Design review of a minibinder against a Synechococcus PD-(D/E)XK nuclease superfamily protein

The starting design was a 63-residue minibinder with two helices and two strands, set against the edge of a strand in a PD-(D/E)XK nuclease superfamily protein from Synechococcus sp. ROS8604. All structures and binding effects here were computed rather than measured, and they may be mistaken.

Target sequence, possibly a single domain: MEFWNHLYQFIIPFNIKPVWAEAPLLPEHQHFTNGDTSCIWSKKGKWLGKPDLIANFEGVNAVIEIKTSNHPYTKSFDRRQFLKYGGFYSYAYASMQTAAYSQCWKECTGETIDAGIVINVMRDGLQMFVVEHPEMQLRLKNFRKLAKDYHAAH

Starting binder: MSRRTREVIRRARSAVKEISPNASIDYRREGDVRSFPVTIIGATPEEIAEIGEVVRETLRALR

Predicted starting complex, target first:
């Protein structure tokens, strides 16, 4: 309960117009899910996405990933966090998710995502990171490498 | 980084610290990649909402 109150209080001032909240919210977007309303595909990338939130965020089209964790994220690599939690509990992975889901959205709707937003909700606070367009391109490249390595191993 | 961007970030950082000394907003540029992470720890619900307003104004000013 306390976790989500931090997020709620923080976002009250923002003008957020969702088009996806765990599933498509508009009828014209429902066919992208092919029966699983929580997934959207990138055929080019060969990956499925389960975006938390896609919204117009203060006039900017954004993929918004909301994480809960017991530790603050850093943008740089943190060896102690990697060894303790693995690579999936990091800013690097969350920012790659925003990029990967952007590609899914562009393929399905034709609409461009302008930024990613990573929100890390913690017991004693929260963090927000804006993943601007140049960084999103870098994170997309990184995510494609992970997907390529995955497909080569499986 | 432009003088306008630097001034916007300076004002935001100051406003956030005045609301809660344990909160921060910062600006970072690494080559073509830039960011301004926001970290809020130990703030009251009212302070978190006030910081949200500062962040909203900052994002609008930087656009």
């Amino acid at each position: 309960m306390e976790f989500w109150n931090h997020l709620y209080q923080f976002i009250i001032p923002f003008n957020i117009k969702p088009v996806w909240a765990e599933a498509p919210l508009l009828p014209e977007h429902q066919h992208f899910t092919n029966g699983d309303t929580s997934c959207i595909w990138s055929k080019k990338g060969k990956w499925l996405g389960k975006p938390d939130l896609i919204a117009n965020f203060e006039g900017v089209n954004a993929v918004i990933e909301i994480k809960t964790s017991n530790h603050p994220y850093t943008k740089s690599f943190d060896r102690r966090q990697f060894l303790k939690y693995g690579g999936f509990y990091s800013y690097a992975y969350a920012s790659m998710q925003t990029a990967a889901y952007s590609q899914c959205w562009k393929e399905c709707t034709g609409e461009t995502i302008d930024a990613g937003i990573v929100i890390n909700v913690m017991r004693d606070g929260l963090q927000m990171f804006v993943v601007e367009h140049p960084e999103m391109q870098l994170r997309l490249k990184n995510f494609r490498k992970l997907a390529k390595d995955y497909h080569a191993a499986h | 980084m432009s003088r306008r961007t630097r001034e916007v970030i300076r004002r935001a950082r100051s406003a956030v610290k005045e609301i809660s000394p344990n909160a921060s907003i910062d600006y970072r540029r690494e080559g073509d990649v830039r960011s301004f992470p926001v970290t809020i720890i130990g703030a009251t619900p009212e302070e978190i909402a006030e910081i949200g307003e500062v962040v909203r104004e900052t994002l609008r000013a930087l656009r």

The binder's second strand ran alongside the target's, with backbone hydrogen bonds from binder V38, I40 and G42 to target M128, L126 and D124. Its second helix lay across the target's helical residues H6, Q9, F10, P13 and F14. Salt bridges joined binder R34 to target E132 and binder R60 to target E58.

Candidate 1. With P37S/I48A, the binder likely ranked far above the starting design. In the second strand, serine kept the proline's contact with target F129. In the second helix, I48 had rested against target H6, Q9 and F10, while alanine reached only H6. Binder F36 gained a backbone hydrogen bond to target V130, binder V38 met target F10, and the backbone of binder A43 bonded to target H6. Proline fits strands poorly, and a smaller residue at 48 may have let the helix settle closer, but the two effects were not separated. Both replacements were carried forward.

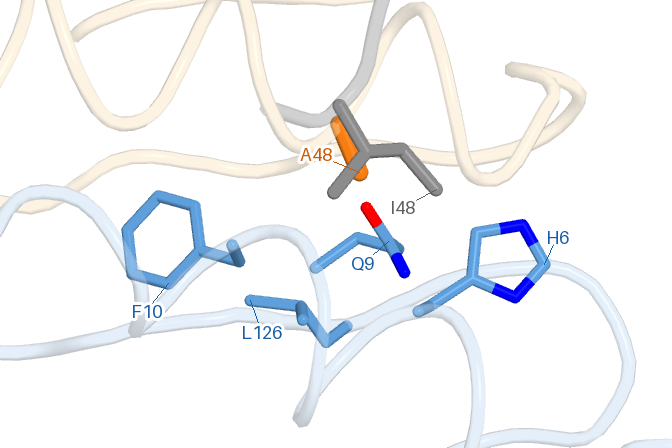
I48A near target H6, Q9, F10 and L126, with the old side chain in gray, the new one in orange and target residues in blue. Throughout, dashed lines are the polar contacts of just the one model drawn; the text counts only contacts that most of the models share.

Candidate 2. The model suggested that V33E/A43Y left affinity about where it was. Glutamate in the second strand put a negative charge close to target E135, while the loop tyrosine hydrogen-bonded to target H6 and lay against H6 and G125. Binder R29 gained a salt bridge to target E132, but binder V38 lost its side-chain contacts with target F10 and M128. Gains and losses may have cancelled, and neither replacement was kept.

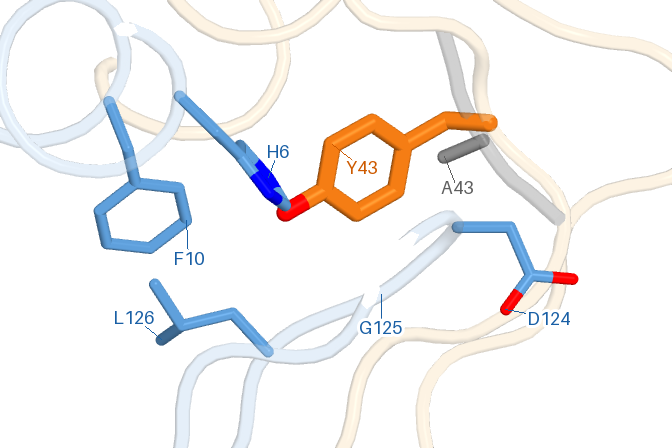
A43Y with target H6, F10, D124, G125 and L126.

Candidate 3. For A49S/L59H, the predicted verdict was a severely impaired binder. Both positions lay in the second helix. Serine preserved the contact with target Q9. L59 had sat at the fringe of a hydrophobic patch formed by target F14, F57, M128 and V130, whereas histidine only grazed target V60. Binder V38 and A48 also lost their packing against the target. A polar ring may have suited that greasy patch poorly, though the serine could have contributed. Candidate 1 remained the best design so far.

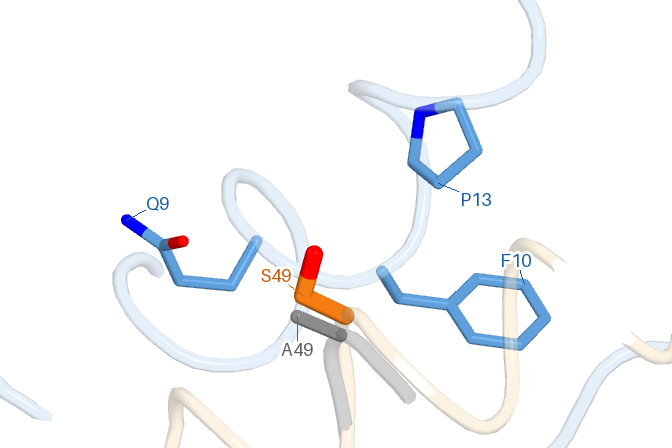
A49S with target Q9, F10 and P13.

Candidate 4. Introduced into the binder, F36A/I51V lowered the predicted affinity. Alanine kept the strand's backbone hydrogen bond to target V130, and valine in the second helix brushed target F10 as isoleucine had. The contacts did not explain the loss. Both replacements removed hydrophobic bulk, which might have loosened the binder's own core, and both were dropped.

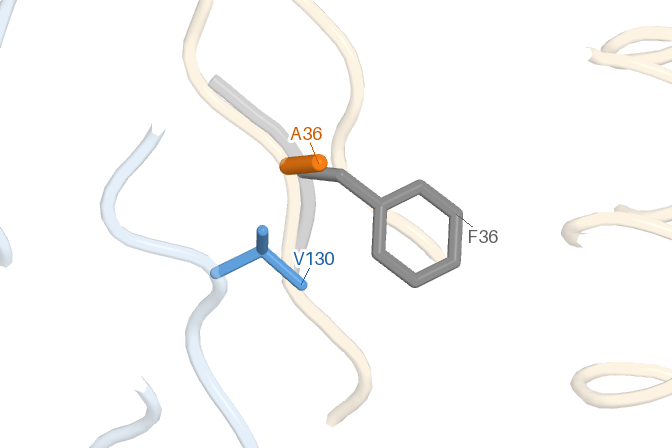
F36A beside target V130.

Candidate 5. Carrying I41V/R63L, the binder likely ranked below the best design so far. At the end of the second strand, I41 had reached target P72 and M122, but the shorter valine only skimmed target D124 and G125. At the binder's C terminus, leucine gave up the arginine's packing against target E58 and its hydrogen bond to that residue's backbone. Either loss could have mattered, and the pair was set aside.

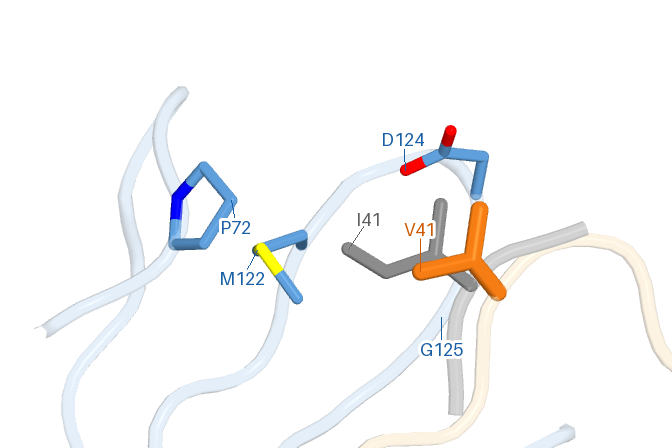
I41V with target P72, M122, D124 and G125.

Candidate 6. According to the model, T44L/R63H left affinity essentially unchanged. Loop position 44 stayed at the margin of target H6, and histidine at 63 lost the contacts with target E58. Those contacts therefore seemed dispensable, which made I41V the likelier cause of the decline in candidate 5. Neither replacement was adopted.

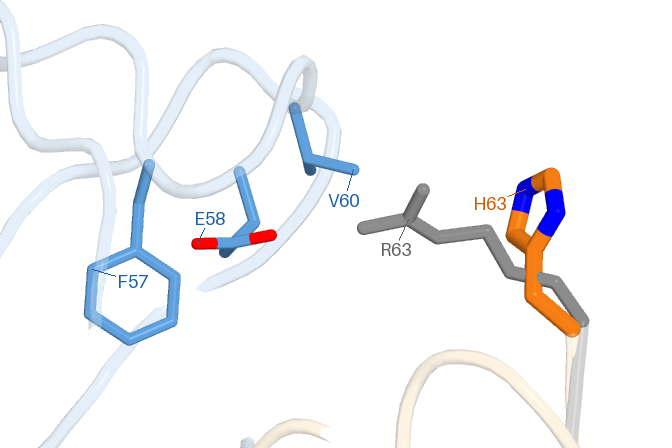
R63H with target F57, E58 and V60.

Candidate 7. The R34W/L59Q variant was predicted to be a much poorer binder. Tryptophan in the second strand could not form the arginine's salt bridge to target E132 and hardly reached that residue. Glutamine at 59 lost the leucine's light contact with the hydrophobic patch. This echoed the polar replacement at 59 in candidate 3, but the missing charge pair was an equally plausible cause. Both were discarded.

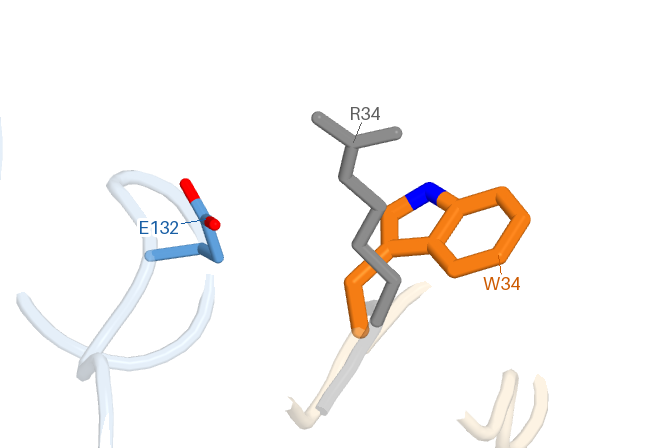
R34W beside target E132.

Candidate 8. Together, F36H/R63Q gave a computed affinity that was badly compromised. Histidine kept the backbone bond to target V130, lay against V130 and E132, and added a hydrogen bond to E132. Glutamine at 63 only grazed target E58 and V60. Since candidate 6 had tolerated losing the arginine, suspicion fell on position 36, where a polar ring may have cost more in hydrophobic packing than its new bond returned. The pair was not kept.

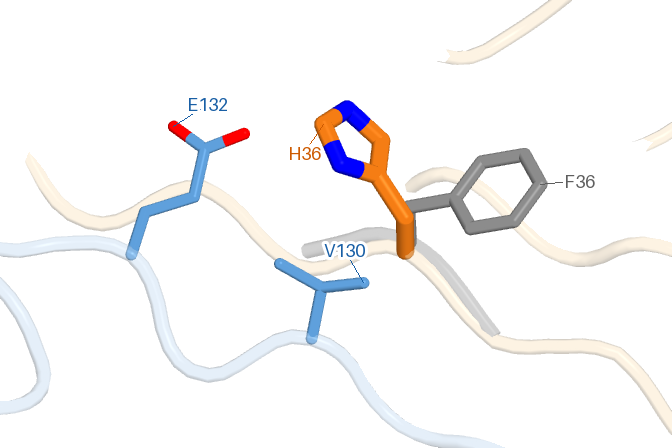
F36H with target V130 and E132.

Candidate 9. With D32N/F36R, the binder was expected to rank far below the best design so far. Asparagine in the loop lost a faint contact with target P134. Arginine at 36 kept the backbone bond, touched target V130 and formed a salt bridge with target E132, while binder S35 lost its hydrogen bond to target K75. As in candidate 8, a new polar link from position 36 accompanied a large decline, suggesting that this position needed a nonpolar side chain. Neither replacement went forward.

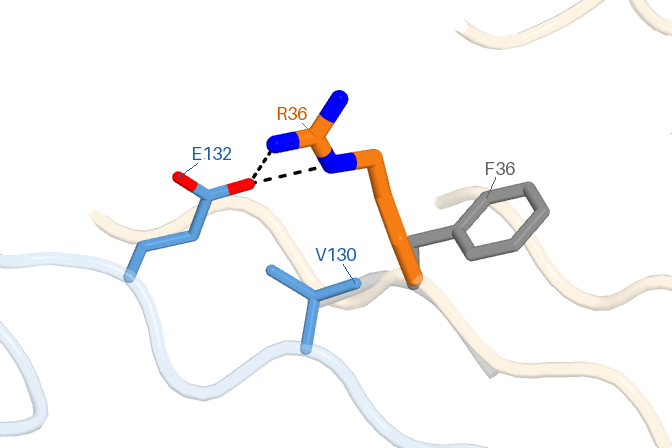
F36R with target V130 and E132.

Candidate 10. The model suggested that F36I/A43F left affinity far lower than before. Isoleucine retained the backbone bond to target V130. Phenylalanine at 43 kept the loop's bond to target H6 and pressed against target H6, G125 and L126, while binder V38 lost its packing with target F10 and M128. The ring may have propped the interface open. However, tyrosine had come with the same V38 losses and no net penalty in candidate 2, so the contacts gave an incomplete explanation. Both replacements were dropped.

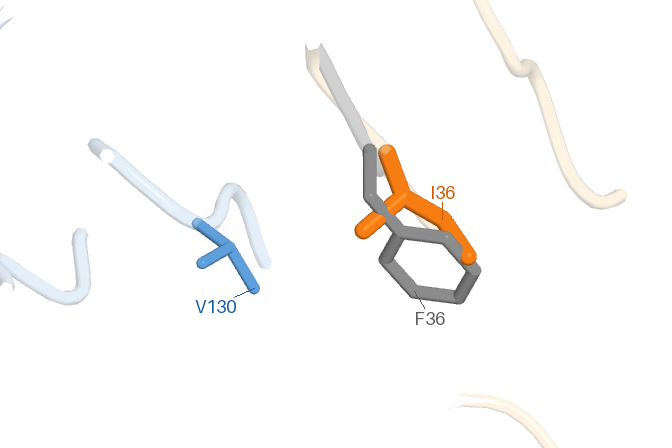
F36I beside target V130.

Candidate 11. For R11E/I41F, the predicted verdict was an improved binder. Position 11, in the first helix, made no lasting contact with the target before or after. Phenylalanine at 41 kept the contacts with target P72 and M122 and extended them to D124 and G125, and binder R28 gained a hydrogen bond to target S76. A broad ring plausibly covered this surface better, consistent with the decline when valine was present, although an effect of the charge reversal at 11 could not be excluded. Both were carried forward, and this became the best design so far.

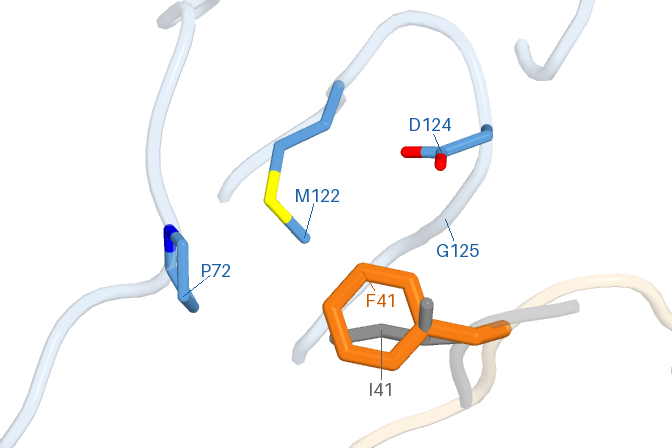
I41F with target P72, M122, D124 and G125.

Candidate 12. Introduced into that design, I25V/D32G conserved the predicted affinity. Position 25, in the first strand, stayed clear of the target, and glycine at 32 gave up only the faint contact with target P134. Binder F36 picked up side-chain contact with target V130, while the bond from binder R28 to target S76 disappeared, apparently at little cost. Neither replacement was kept.

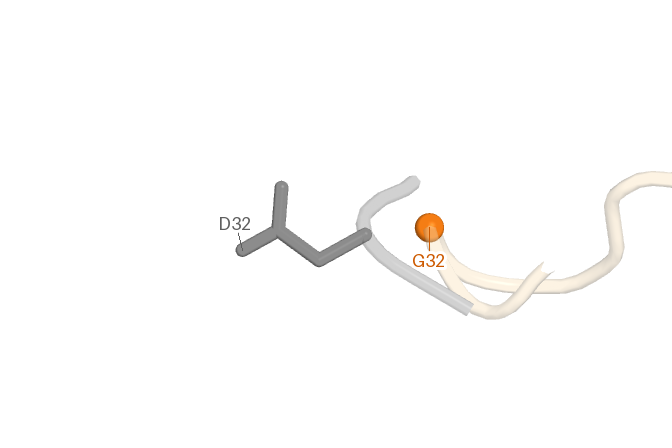
D32G, with no target residue near enough to be drawn.

Candidate 13. With A43V/A49T, the binder likely ranked alongside the best design so far. Valine lost the loop's backbone bond to target H6. Threonine at 49 hydrogen-bonded to both the side chain and backbone of target Q9 and reached target P13. Meanwhile, binder P45 and A48 came away from target H6, and binder I40 from target F10. This looked like an even trade along the target's helix, and it was not adopted.

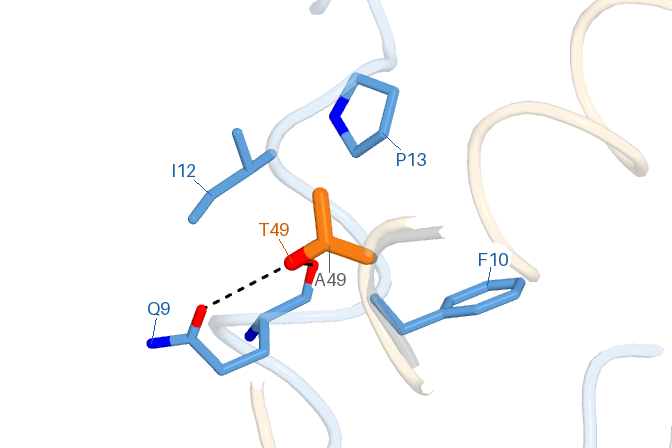
A49T with target Q9, F10, I12 and P13.

Candidate 14. In the model, F41Y/E53D left affinity about where it was. Tyrosine still covered target M122, D124 and G125, though no longer P72. Aspartate in the second helix kept the contact with target P13, and binder R63 gained a salt bridge to target E58. Either aromatic ring seemed to serve at 41, and candidate 11 stayed in place.

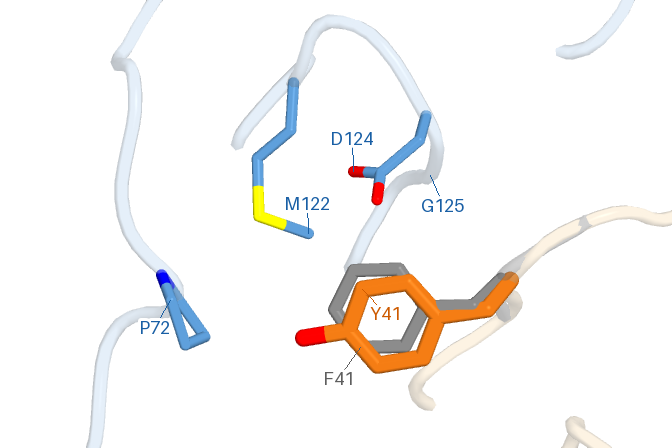
F41Y with target P72, M122, D124 and G125.

Candidate 15. The D32N/V33T variant was predicted to be an equivalent binder. Asparagine again lost the light touch on target P134. Threonine only brushed target E135, where valine had rested against both P134 and E135, and binder R28 lost its bond to target S76. This edge of the interface appeared forgiving, which pointed to F36R as the main problem in candidate 9. Neither replacement was retained.

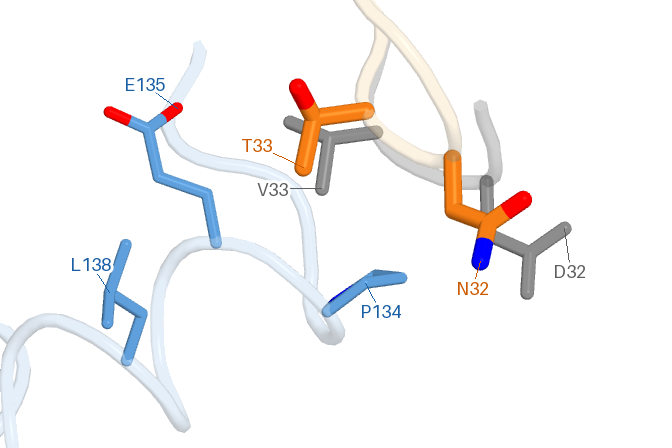
V33T and D32N with target P134, E135 and L138.

Candidate 16. Together, F36I/E53D gave a computed affinity that was essentially conserved. Isoleucine held the backbone bond to target V130, and aspartate stayed against target P13. Binder R63 gained the salt bridge to target E58, while binder R28 lost its bond to target S76. A sizeable aliphatic residue could apparently stand in at 36. That shifted suspicion in candidate 10 toward A43F, although the parent designs differed. The pair was not carried forward.

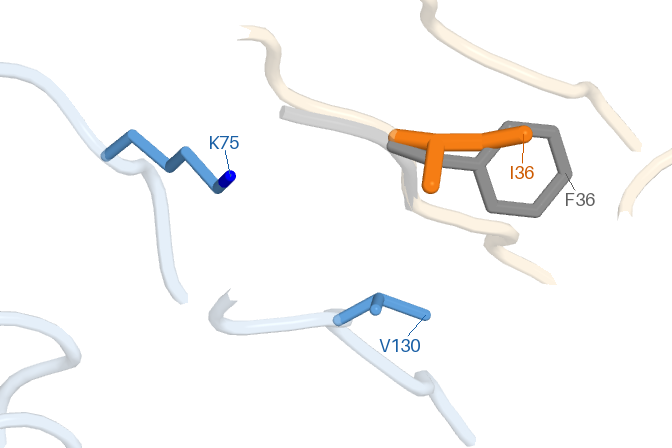
F36I with target K75 and V130.

Candidate 17. With V38A/T39S, the binder likely ranked below the best design so far. Both second-strand residues kept their hydrogen bonds, to target M128 and Q127 respectively. However, alanine no longer reached the side chains of target F10 and M128, and serine lost the threonine's packing against Q127. New contacts from binder F36 to target V130 and binder R56 to target P13 did not make up the difference. The pair may have cost both packing and the strand preference of beta-branched residues, and it was dropped.

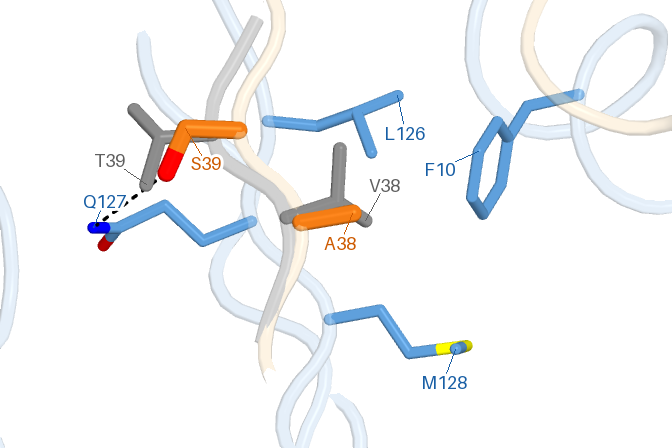
V38A and T39S with target F10, L126, Q127 and M128.

Candidate 11 was the best design overall, carrying R11E/P37S/I41F/I48A. It was predicted to bind far better than the starting design, with a confidently modelled interface.

Final binder: MSRRTREVIREARSAVKEISPNASIDYRREGDVRSFSVTIFGATPEEAAEIGEVVRETLRALR

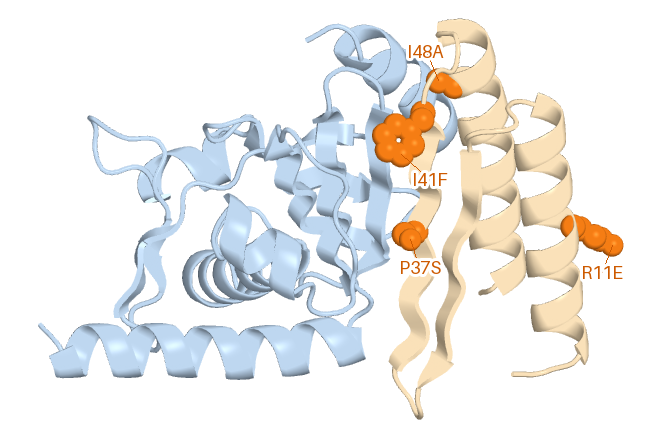
The whole final complex, with the target in pale blue, the binder in pale orange and side chains that differ from the start as orange spheres.

For this target, the predictions favored a strand paired through binder positions 36, 38, 40 and 42 with target V130, M128, L126 and D124. Along it, they favored a sizeable nonpolar residue at 36, serine over proline at 37, beta-branched residues at 38 and 39, and an aromatic ring at 41 against target M122, D124 and G125. The best design also held arginine at 34 opposite target E132, a small residue at 48 facing target H6, and leucine at 59 by the hydrophobic patch. Binder I40 against target F10 and L126, and binder V55 and R56 against target F14, contributed contacts but were never varied.

Replacements always came in pairs, so these preferences remained inferences. The predictions argued against polar residues at 36 and 59, against trimming the side chains at 38, 39 and 41, and more tentatively against phenylalanine at 43. Binder positions 32, 33, 44, 53 and 63 looked more tolerant, and extra hydrogen bonds or salt bridges were not by themselves a reliable sign of better predicted binding.